# Design review: a nanobody against VRR-DNA nuclease

Target, VRR-DNA nuclease: MKIPSWLPAYGDQKFRGPCPPEGAEQITFFNQLRAKYPDSYGVIAIHPRNEGKRTHQQTARQKAEGMTKGASDIIIPGSPAFCCELKRQDHTKSQWQEGQIDYLEYARKQGAFVCVAFGWEAAWEALQEWISITKN

Starting nanobody (VHH): DVQLVESGGGVVQPGGSLRLSCVASGYTSDIFLIGWYRQAPGKEREKVAHISDGGNTYYADSAKGRFTISRDESKNTVYLQMNSLRPEDTAAYYCRAYTTPRYKSYWGQGTLVTVSS

Here is the predicted structure of the unmutated complex.
């Protein structure tokens, strides 16, 4: 997949081969986050859910209630916030979904730490960099 | 890439005020975050405050309520207003910028602040 030039990317962009689906990578990331930071980042990190089949009326209601299409897979409040889009380790097996690039760009303009990560370990590397920037 | 020049340091009495300036030049549109750090003699360098491109601010506990970070985008300048200064605020003060897309950092040369009676 194409990565915008302004967007920090983490992971091996040359990797090709079998790899877990995005959902499995996400589960592993949140398990590790809660194990390592049970009293901090593991408490406040969120995955905005936009999955499921919906009617047009249900979609409109959810948007009115505050759902944002394309919101990043991993969001952690902070100064600045952490916004990470999680993709498969082989990025050629992933695609940008509607609104994901736009969300990251708008979040960046509001001062958030933004990235795309190819696998949970790449997202963990981005997390460590964000912690380093915000704490040190 | 990006160059940073600090100014505004000096000698003041306890309770006094100083305003530090950090002027950024070069590819300043890449700047994601600018922070102020300080290093007192015999101590490790510590973060004091930062301001992100979107205006989000952070203050260390030692700075909260006394220091204010702000930015003048038209001049590519970040300020640290320091009020109610104490002898323990005596340090070399450095600005640091992080840039995108690789979150690389750049340091200024520092400016000295001495708070003494």
């Amino acid at each position: 997949m194409k990565i915008p030039s302004w967007l920090p990317a983490y992971g091996d962009q040359k990797f090709r081969g079998p790899c877990p689906p995005e959902g499995a990578e996400q589960i592993t990331f949140f398990n590790q986050l809660r194990a390592k930071y049970p009293d901090s980042y593991g408490v406040i990190a969120i995955h905005p859910r936009n999955e499921g089949k919906r009617t047009h009326q249900q979609t409109a209601r959810q948007k009115a209630e505050g759902m944002t299409k394309g919101a990043s897979d991993i969001i952690i409040p902070g100064s600045p916030a952490f916004c990470c889009e999680l993709k498969r380790q082989d990025h050629t097996k992933s695609q940008w979904q509607e609104g994901q690039i736009d969300y990251l760009e708008y979040a960046r303009k509001q001062g958030a730490f933004v990235c795309v990560a190819f696998g949970w370990e790449a997202a963990w590397e981005a997390l460590q960099e964000w912690i380093s920037i915000t704490k040190n | 890439d990006v160059q940073l020049v600090e100014s505004g340091g000096g000698v003041v009495q306890p309770g006094g005020s100083l305003r530090l300036s950090c002027v950024a030049s070069g590819y300043t549109s890449d700047i994601f975050l600018i922070g102020w750090y300080r290093q007192a003699p015999g101590k490790e360098r510590e973060k004091v405050a930062h301001i992100s491109d979107g205006g989000n601010t952070y203050y260390a506990d030692s700075a909260k309520g006394r220091f204010t970070i702000s930015r003048d985008e038209s001049k590519n300048t970040v300020y640290l207003q320091m009020n109610s200064l104490r002898p323990e605020d005596t340090a070399a003060y450095y600005c640091r910028a992080y840039t995108t897309p690789r979150y690389k950092s750049y340091w200024g040369q520092g400016t000295l602040v001495t708070v003494s009676s």

The site combines the target's strand residues Phe113 and Val114, the preceding helix end and loop from Arg108 to Ala112, and the C-terminal stretch from Glu129 to Asn136. Target loops around Pro8 and Pro80 complete it. Initially, binder Phe32 and Tyr103 both rest against target Phe113, while CDR2 and the framework form hydrogen bonds to the target backbone.

Numbering is sequential along each chain and follows no antibody scheme. Every structure and binding effect described here is computed rather than measured.

## CDR contacts around target Pro8 and Gly111

The first candidate is Ser52Asp/Pro101Val. In the starting binder, CDR2 Ser52 grazes target Gly111, and CDR3 Pro101 lies against target Trp6 and Pro8. Predicted binding shows a large loss, so the starting design remains the running best. No reliable pose emerges. Proline may help shape CDR3, or a charge may be unwelcome beside target Gly111, but the effects cannot be separated.

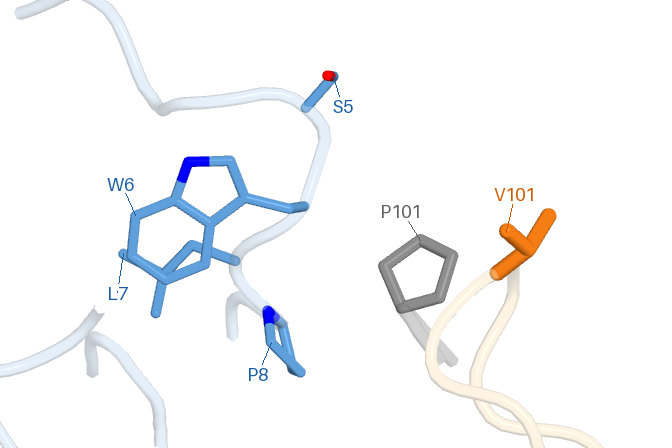
Pro101Val is laid onto the earlier design's pose near target Trp6 and Pro8, with the old side chain gray, the new one orange and target residues blue. In every panel, a dashed line is a polar contact in that particular model; a bond that most other predictions lack is treated as absent in the text.

Phe32Trp/Ser52Val changes CDR1 Phe32, which touches target Pro80, Ala112 and Phe113, along with the serine beside target Gly111. The model suggests that the pair leaves affinity higher than before, and both are carried forward. Trp32 keeps those contacts, extends to target Arg108, Gly111 and Ile133, and hydrogen-bonds to the Ala112 backbone. Val52 settles against target Gly111. Binder Asp53 gains a salt bridge to target Arg108, and binder Gly54 and Asn56 gain hydrogen bonds while Lys47 and His50 lose theirs. Fuller nonpolar packing probably helps, though neither substitution can be credited alone.

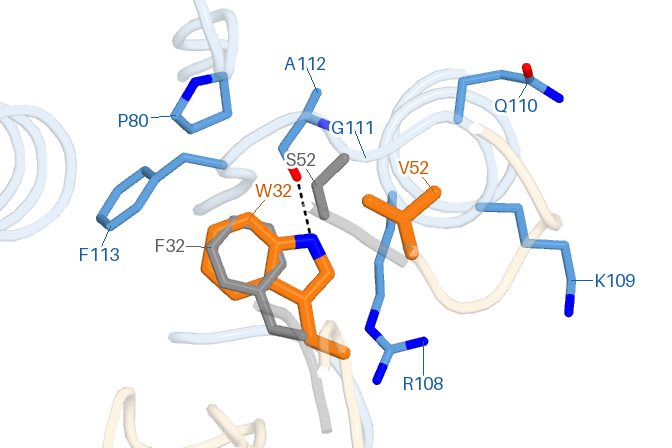
Phe32Trp/Ser52Val is shown with target Pro80 and Arg108 through Phe113.

Asp30Trp replaces a CDR1 residue that only brushes target Arg108. Compared with the running best, it produces tighter predicted binding and is kept. Trp30 has no lasting target contact. Elsewhere, binder Trp32 gains a hydrogen bond to the target Gly111 backbone and binder Lys47 regains one to target Ile133, while the recently gained CDR2 hydrogen bonds disappear. These exchanges do not clearly explain the gain.

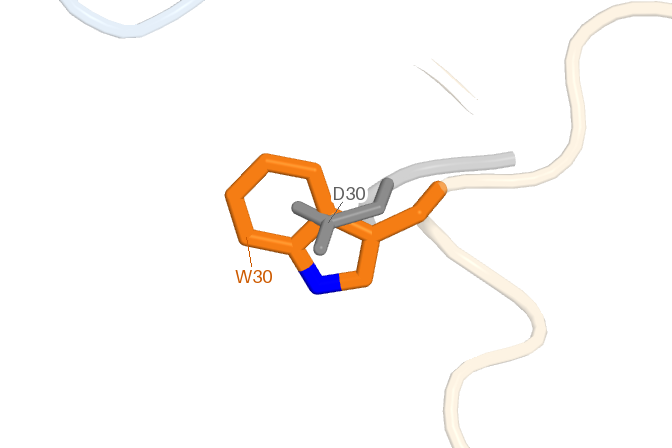
Asp30Trp is shown with no target residue close enough to be drawn.

## The aromatic residues beside target Phe113

Arg102Leu/Tyr103Pro alters CDR3. Arg102 hardly meets target Glu129, whereas Tyr103 lies against target Pro8, Phe113 and Ile133 and hydrogen-bonds to the Val114 backbone. The computed result is a large loss of binding relative to the running best, and the pair is dropped. The variant cannot be placed with confidence. A likely cause is that proline removes the aromatic ring and hydroxyl while constraining the loop, although Leu102 may contribute.

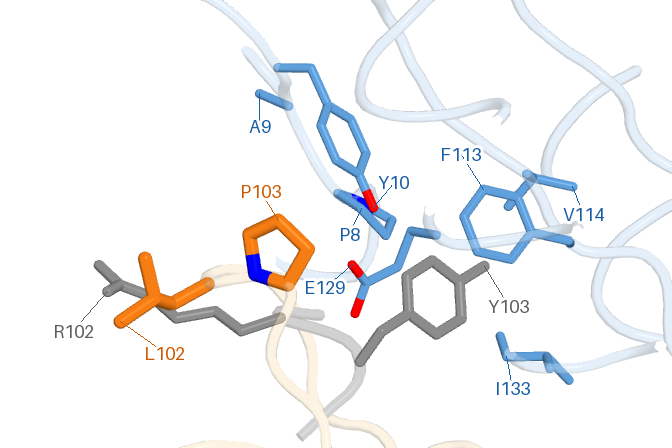
Arg102Leu/Tyr103Pro is shown with target Pro8, Phe113, Val114, Glu129 and Ile133.

Trp32Gln/Tyr58Gln exchanges two aromatics for amides. Trp32 contacts target Pro80, Ala112, Phe113 and Ile133 and bonds to the backbone of Gly111 and Ala112, while CDR2 Tyr58 leans on target Ser79. The model puts affinity far lower than before, and the running best stands. There is no dependable pose to inspect, but flexible, polar glutamine plausibly cannot replace the broad packing face of a ring.

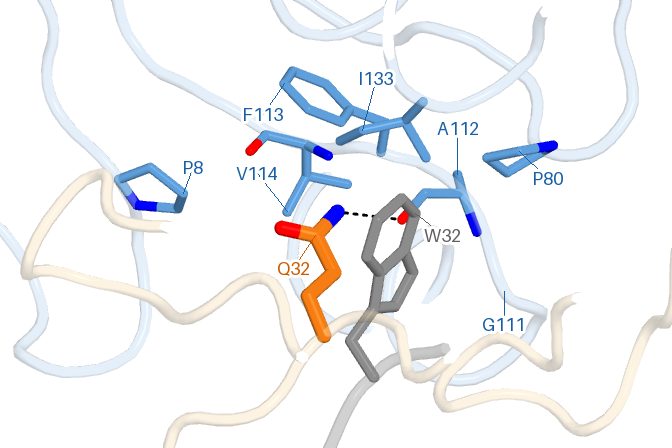
Trp32Gln is shown with target Pro80, Gly111, Ala112, Phe113 and Ile133.

Trp32Tyr/Gly54Asn changes the same tryptophan and a CDR2 glycine that skims target Lys109 and Gln110. The pair produces tighter predicted binding and becomes the running best. Tyr32 sits against target Arg108, Gly111 and Phe113 and hydrogen-bonds to the backbone of Gly111, Ala112 and Phe113. Asn54 bonds to the backbone of target Lys109 and Gln110, and binder Leu33 and Tyr98 gain contacts with target Ile133 and Ser132, respectively. Both new side chains seem suited to the exposed backbone around the helix end, though their separate contributions are unknown.

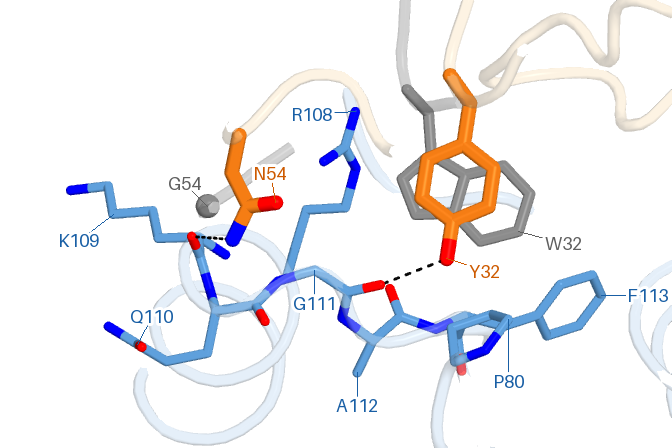
Trp32Tyr/Gly54Asn is shown with target Pro80 and Arg108 through Phe113.

## The target backbone from Lys109 to Phe113

Asn54Tyr replaces the CDR2 amide that bonds to target Lys109 and Gln110. Predicted binding shows a large loss relative to the running best, so Asn54 stays. Tyr54 lies against target Arg108 and Lys109 without those hydrogen bonds, and binder Leu33 and Lys47 lose packing contacts. This position appears to favor a compact hydrogen-bonding group over bulk.

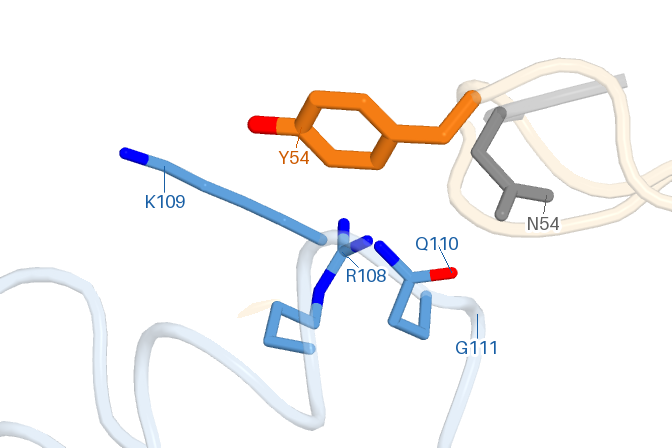
Asn54Tyr is shown with target Arg108 through Gly111.

Tyr32Leu changes only the CDR1 residue that packs and hydrogen-bonds along target Gly111 to Phe113. The model suggests that it leaves affinity much lower, and Tyr32 is retained. No convincing pose is found. Hydrophobicity alone seems insufficient, and since phenylalanine and tryptophan both supported a pose earlier, the missing ring probably matters beyond the missing hydroxyl.

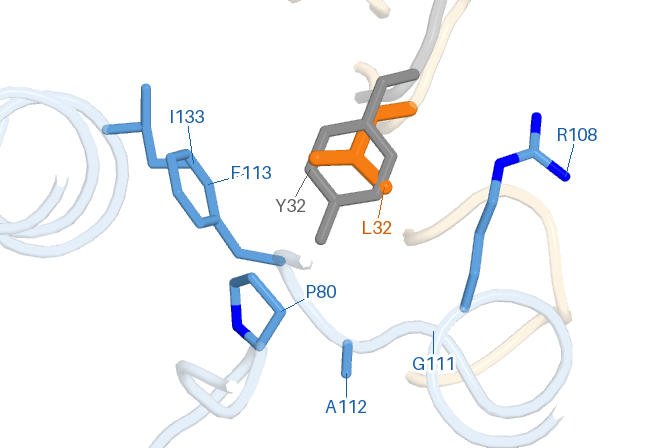
Tyr32Leu is shown with target Pro80, Arg108 and Gly111 through Phe113.

## CDR2 and CDR3 across the site

Asp53Tyr/Tyr103Trp replaces the CDR2 salt-bridge partner of target Arg108 and the CDR3 tyrosine, which now touches target Pro8, Tyr10 and Phe113 and bonds to Val114. Compared with the running best, the pair produces far looser predicted binding and is set aside. Its pose is unresolved. Losing the charge pair could be responsible, as could crowding by a larger ring that lacks tyrosine's hydroxyl.

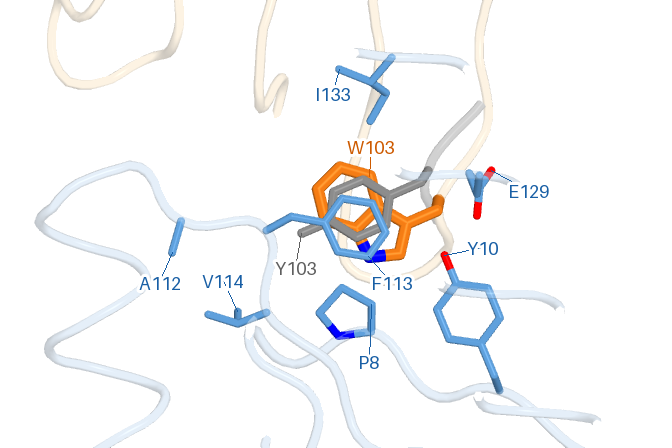
Tyr103Trp is shown with target Pro8, Tyr10, Phe113 and Val114.

Asn54Asp/Tyr98Trp alters the amide bonded to target Lys109 and Gln110, plus CDR3 Tyr98, which hydrogen-bonds to target Ser132 and Ile133 and rests on the latter. The computed result is a large loss of binding, and neither substitution is kept. No trustworthy pose is available. Aspartate cannot donate hydrogen bonds to backbone carbonyls as asparagine can, which is one possible cause. Tryptophan's bulk is another.

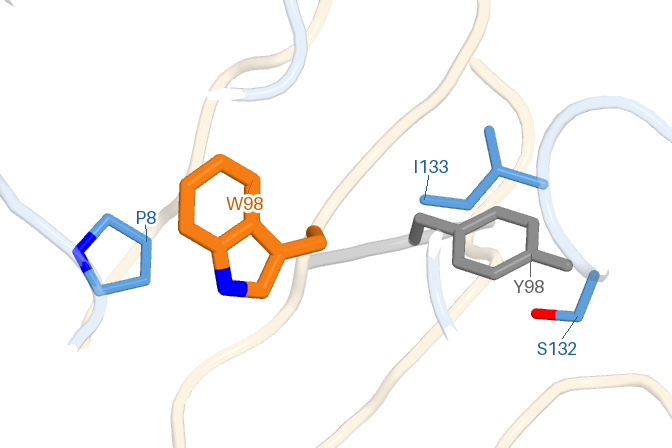
Tyr98Trp is shown with target Pro8, Ser132 and Ile133.

Asn56Gln/Tyr58Ser lies within CDR2, where Asn56 bonds to the target Gln110 backbone and Tyr58 contacts target Ser79. The model suggests lower affinity than before, leaving the running best unchanged. Gln56 preserves the bond, but Ser58 scarcely reaches target Ser79. Binder Asn54 loses its bond to target Lys109, and binder Lys47 loses contact with target Ile133 and Asn136. Reduced packing at position 58 is a reasonable explanation, though it is not isolated.

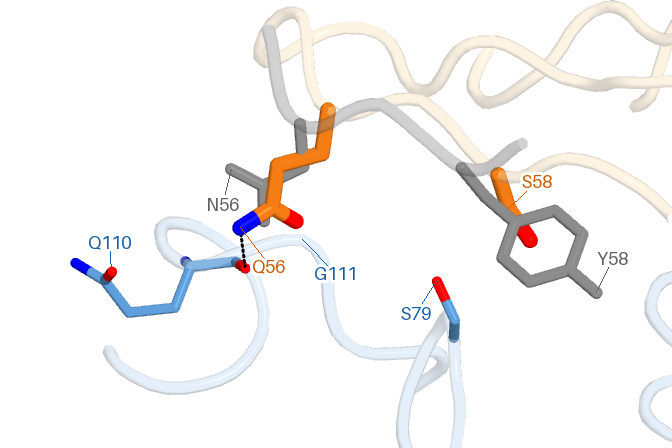
Asn56Gln/Tyr58Ser is shown with target Ser79, Gln110 and Gly111.

Asp53Thr/Tyr103Leu changes the aspartate paired with target Arg108 and the tyrosine spanning target Pro8, Tyr10, Phe113 and Val114. This candidate produces much looser predicted binding than the running best and is not adopted. It has no reliable pose. Neutral threonine cannot form the salt bridge and leucine lacks both ring and hydroxyl, so either could account for the loss.

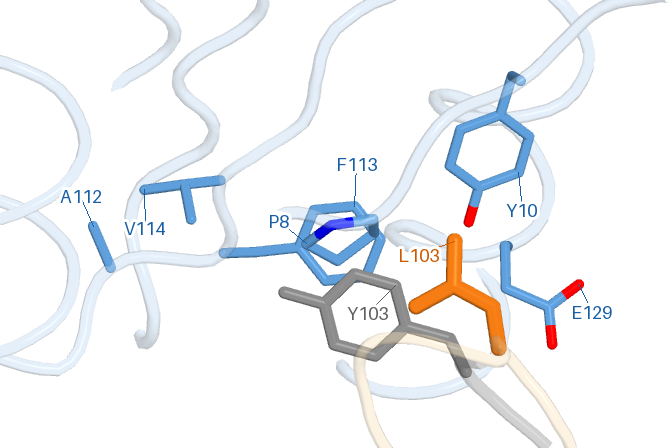
Tyr103Leu is shown with target Pro8, Tyr10, Phe113 and Val114.

## CDR1, CDR3 and the target's C-terminal helix

Trp30Leu/Arg96Asn replaces CDR1 Trp30, now in marginal contact with target Arg108, and CDR3 Arg96, which hydrogen-bonds to the side chain and backbone of target Ser132. Predicted binding shows a gain over the running best, and both are carried forward. Neither new residue contacts the target consistently. Binder Tyr98 gains packing against target Glu129 and loses its bond to the Ser132 backbone, while binder Tyr37 and Pro101 lose contact with target Asn136 and Pro8, respectively. Smaller side chains may let the loops settle differently, but the contacts give no clear explanation.

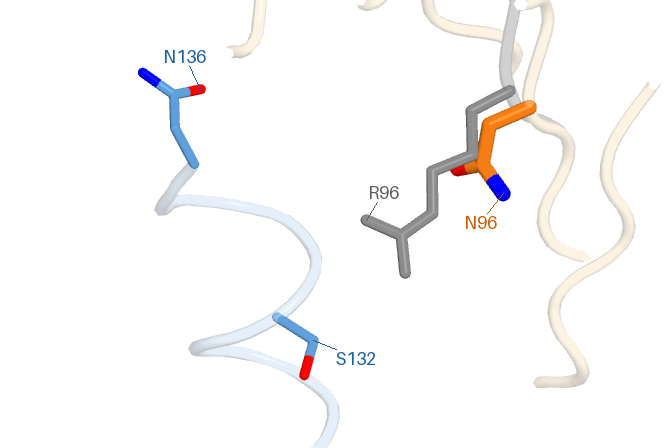
Arg96Asn is shown with target Ser132 and Asn136.

Tyr32Ile/Tyr98Phe changes two tyrosines. Tyr32 touches target Arg108 and Phe113 and bonds to the Gly111 to Phe113 backbone, while Tyr98 bonds to target Glu129 and rests against it and Ile133. The model leaves affinity far lower than before, and both tyrosines stay. The pose is uncertain. The loss fits an aliphatic residue being unsuitable at position 32, although the hydroxyl at 98 may also matter.

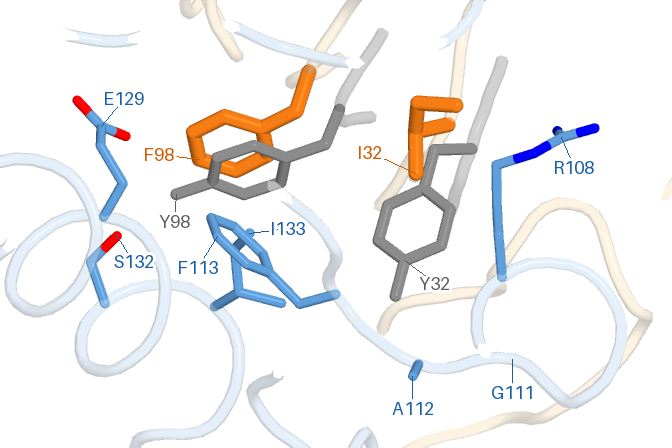
Tyr32Ile/Tyr98Phe is shown with target Arg108, Phe113, Glu129 and Ile133.

Tyr32His/Arg102Val changes that same CDR1 tyrosine and a CDR3 arginine with no persistent target contact. Compared with the running best, it produces far looser predicted binding and is dropped. No firm pose results. Histidine's smaller, more polar ring may fail to reproduce tyrosine's packing and reach, though Val102 could also affect CDR3's shape.

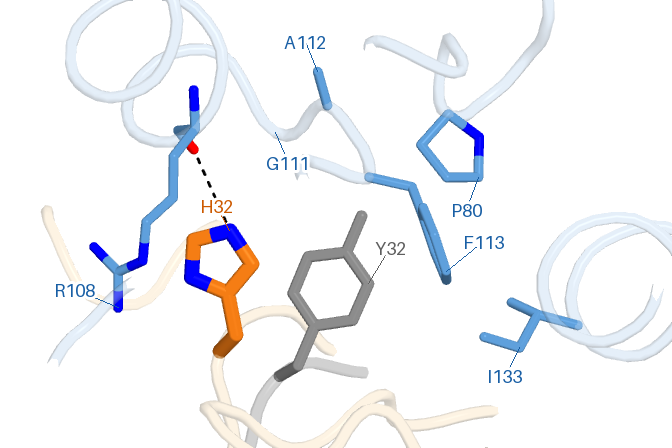
Tyr32His is shown with target Arg108 and Gly111 through Phe113.

## The whole interface

The best design overall carries Asp30Leu/Phe32Tyr/Ser52Val/Gly54Asn/Arg96Asn relative to the start. Its predicted binding is far better, and its interface is modelled with confidence.

Final sequence: DVQLVESGGGVVQPGGSLRLSCVASGYTSLIYLIGWYRQAPGKEREKVAHIVDNGNTYYADSAKGRFTISRDESKNTVYLQMNSLRPEDTAAYYCNAYTTPRYKSYWGQGTLVTVSS

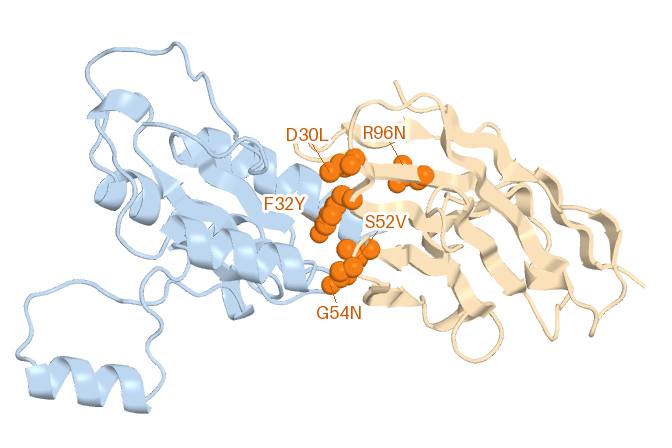
The final complex shows the target in pale blue and the binder in pale orange, with side chains that differ from the start as orange spheres.

The predictions favor a binder that packs aromatic rings against target Phe113 and hydrogen-bonds to the target backbone from Lys109 to Val114. Binder position 32 appears to need a large aromatic side chain, with tyrosine supplying both packing and hydrogen bonds. Position 54 favors a compact, neutral donor such as asparagine. Single substitutions argue directly against leucine at 32 and tyrosine at 54.

Evidence from paired substitutions also favors a small hydrophobic residue at binder position 52, aspartate at 53 opposite target Arg108, proline at 101, and tyrosines at 58, 98 and 103. Either amide at 56 reaches the target Gln110 backbone, while positions 30 and 96 need no direct contact. With the same caution about pairs, the predictions favor avoiding glutamine, isoleucine or histidine at 32, negative charge at 52 or 54, and replacement of Asp53 or Tyr103.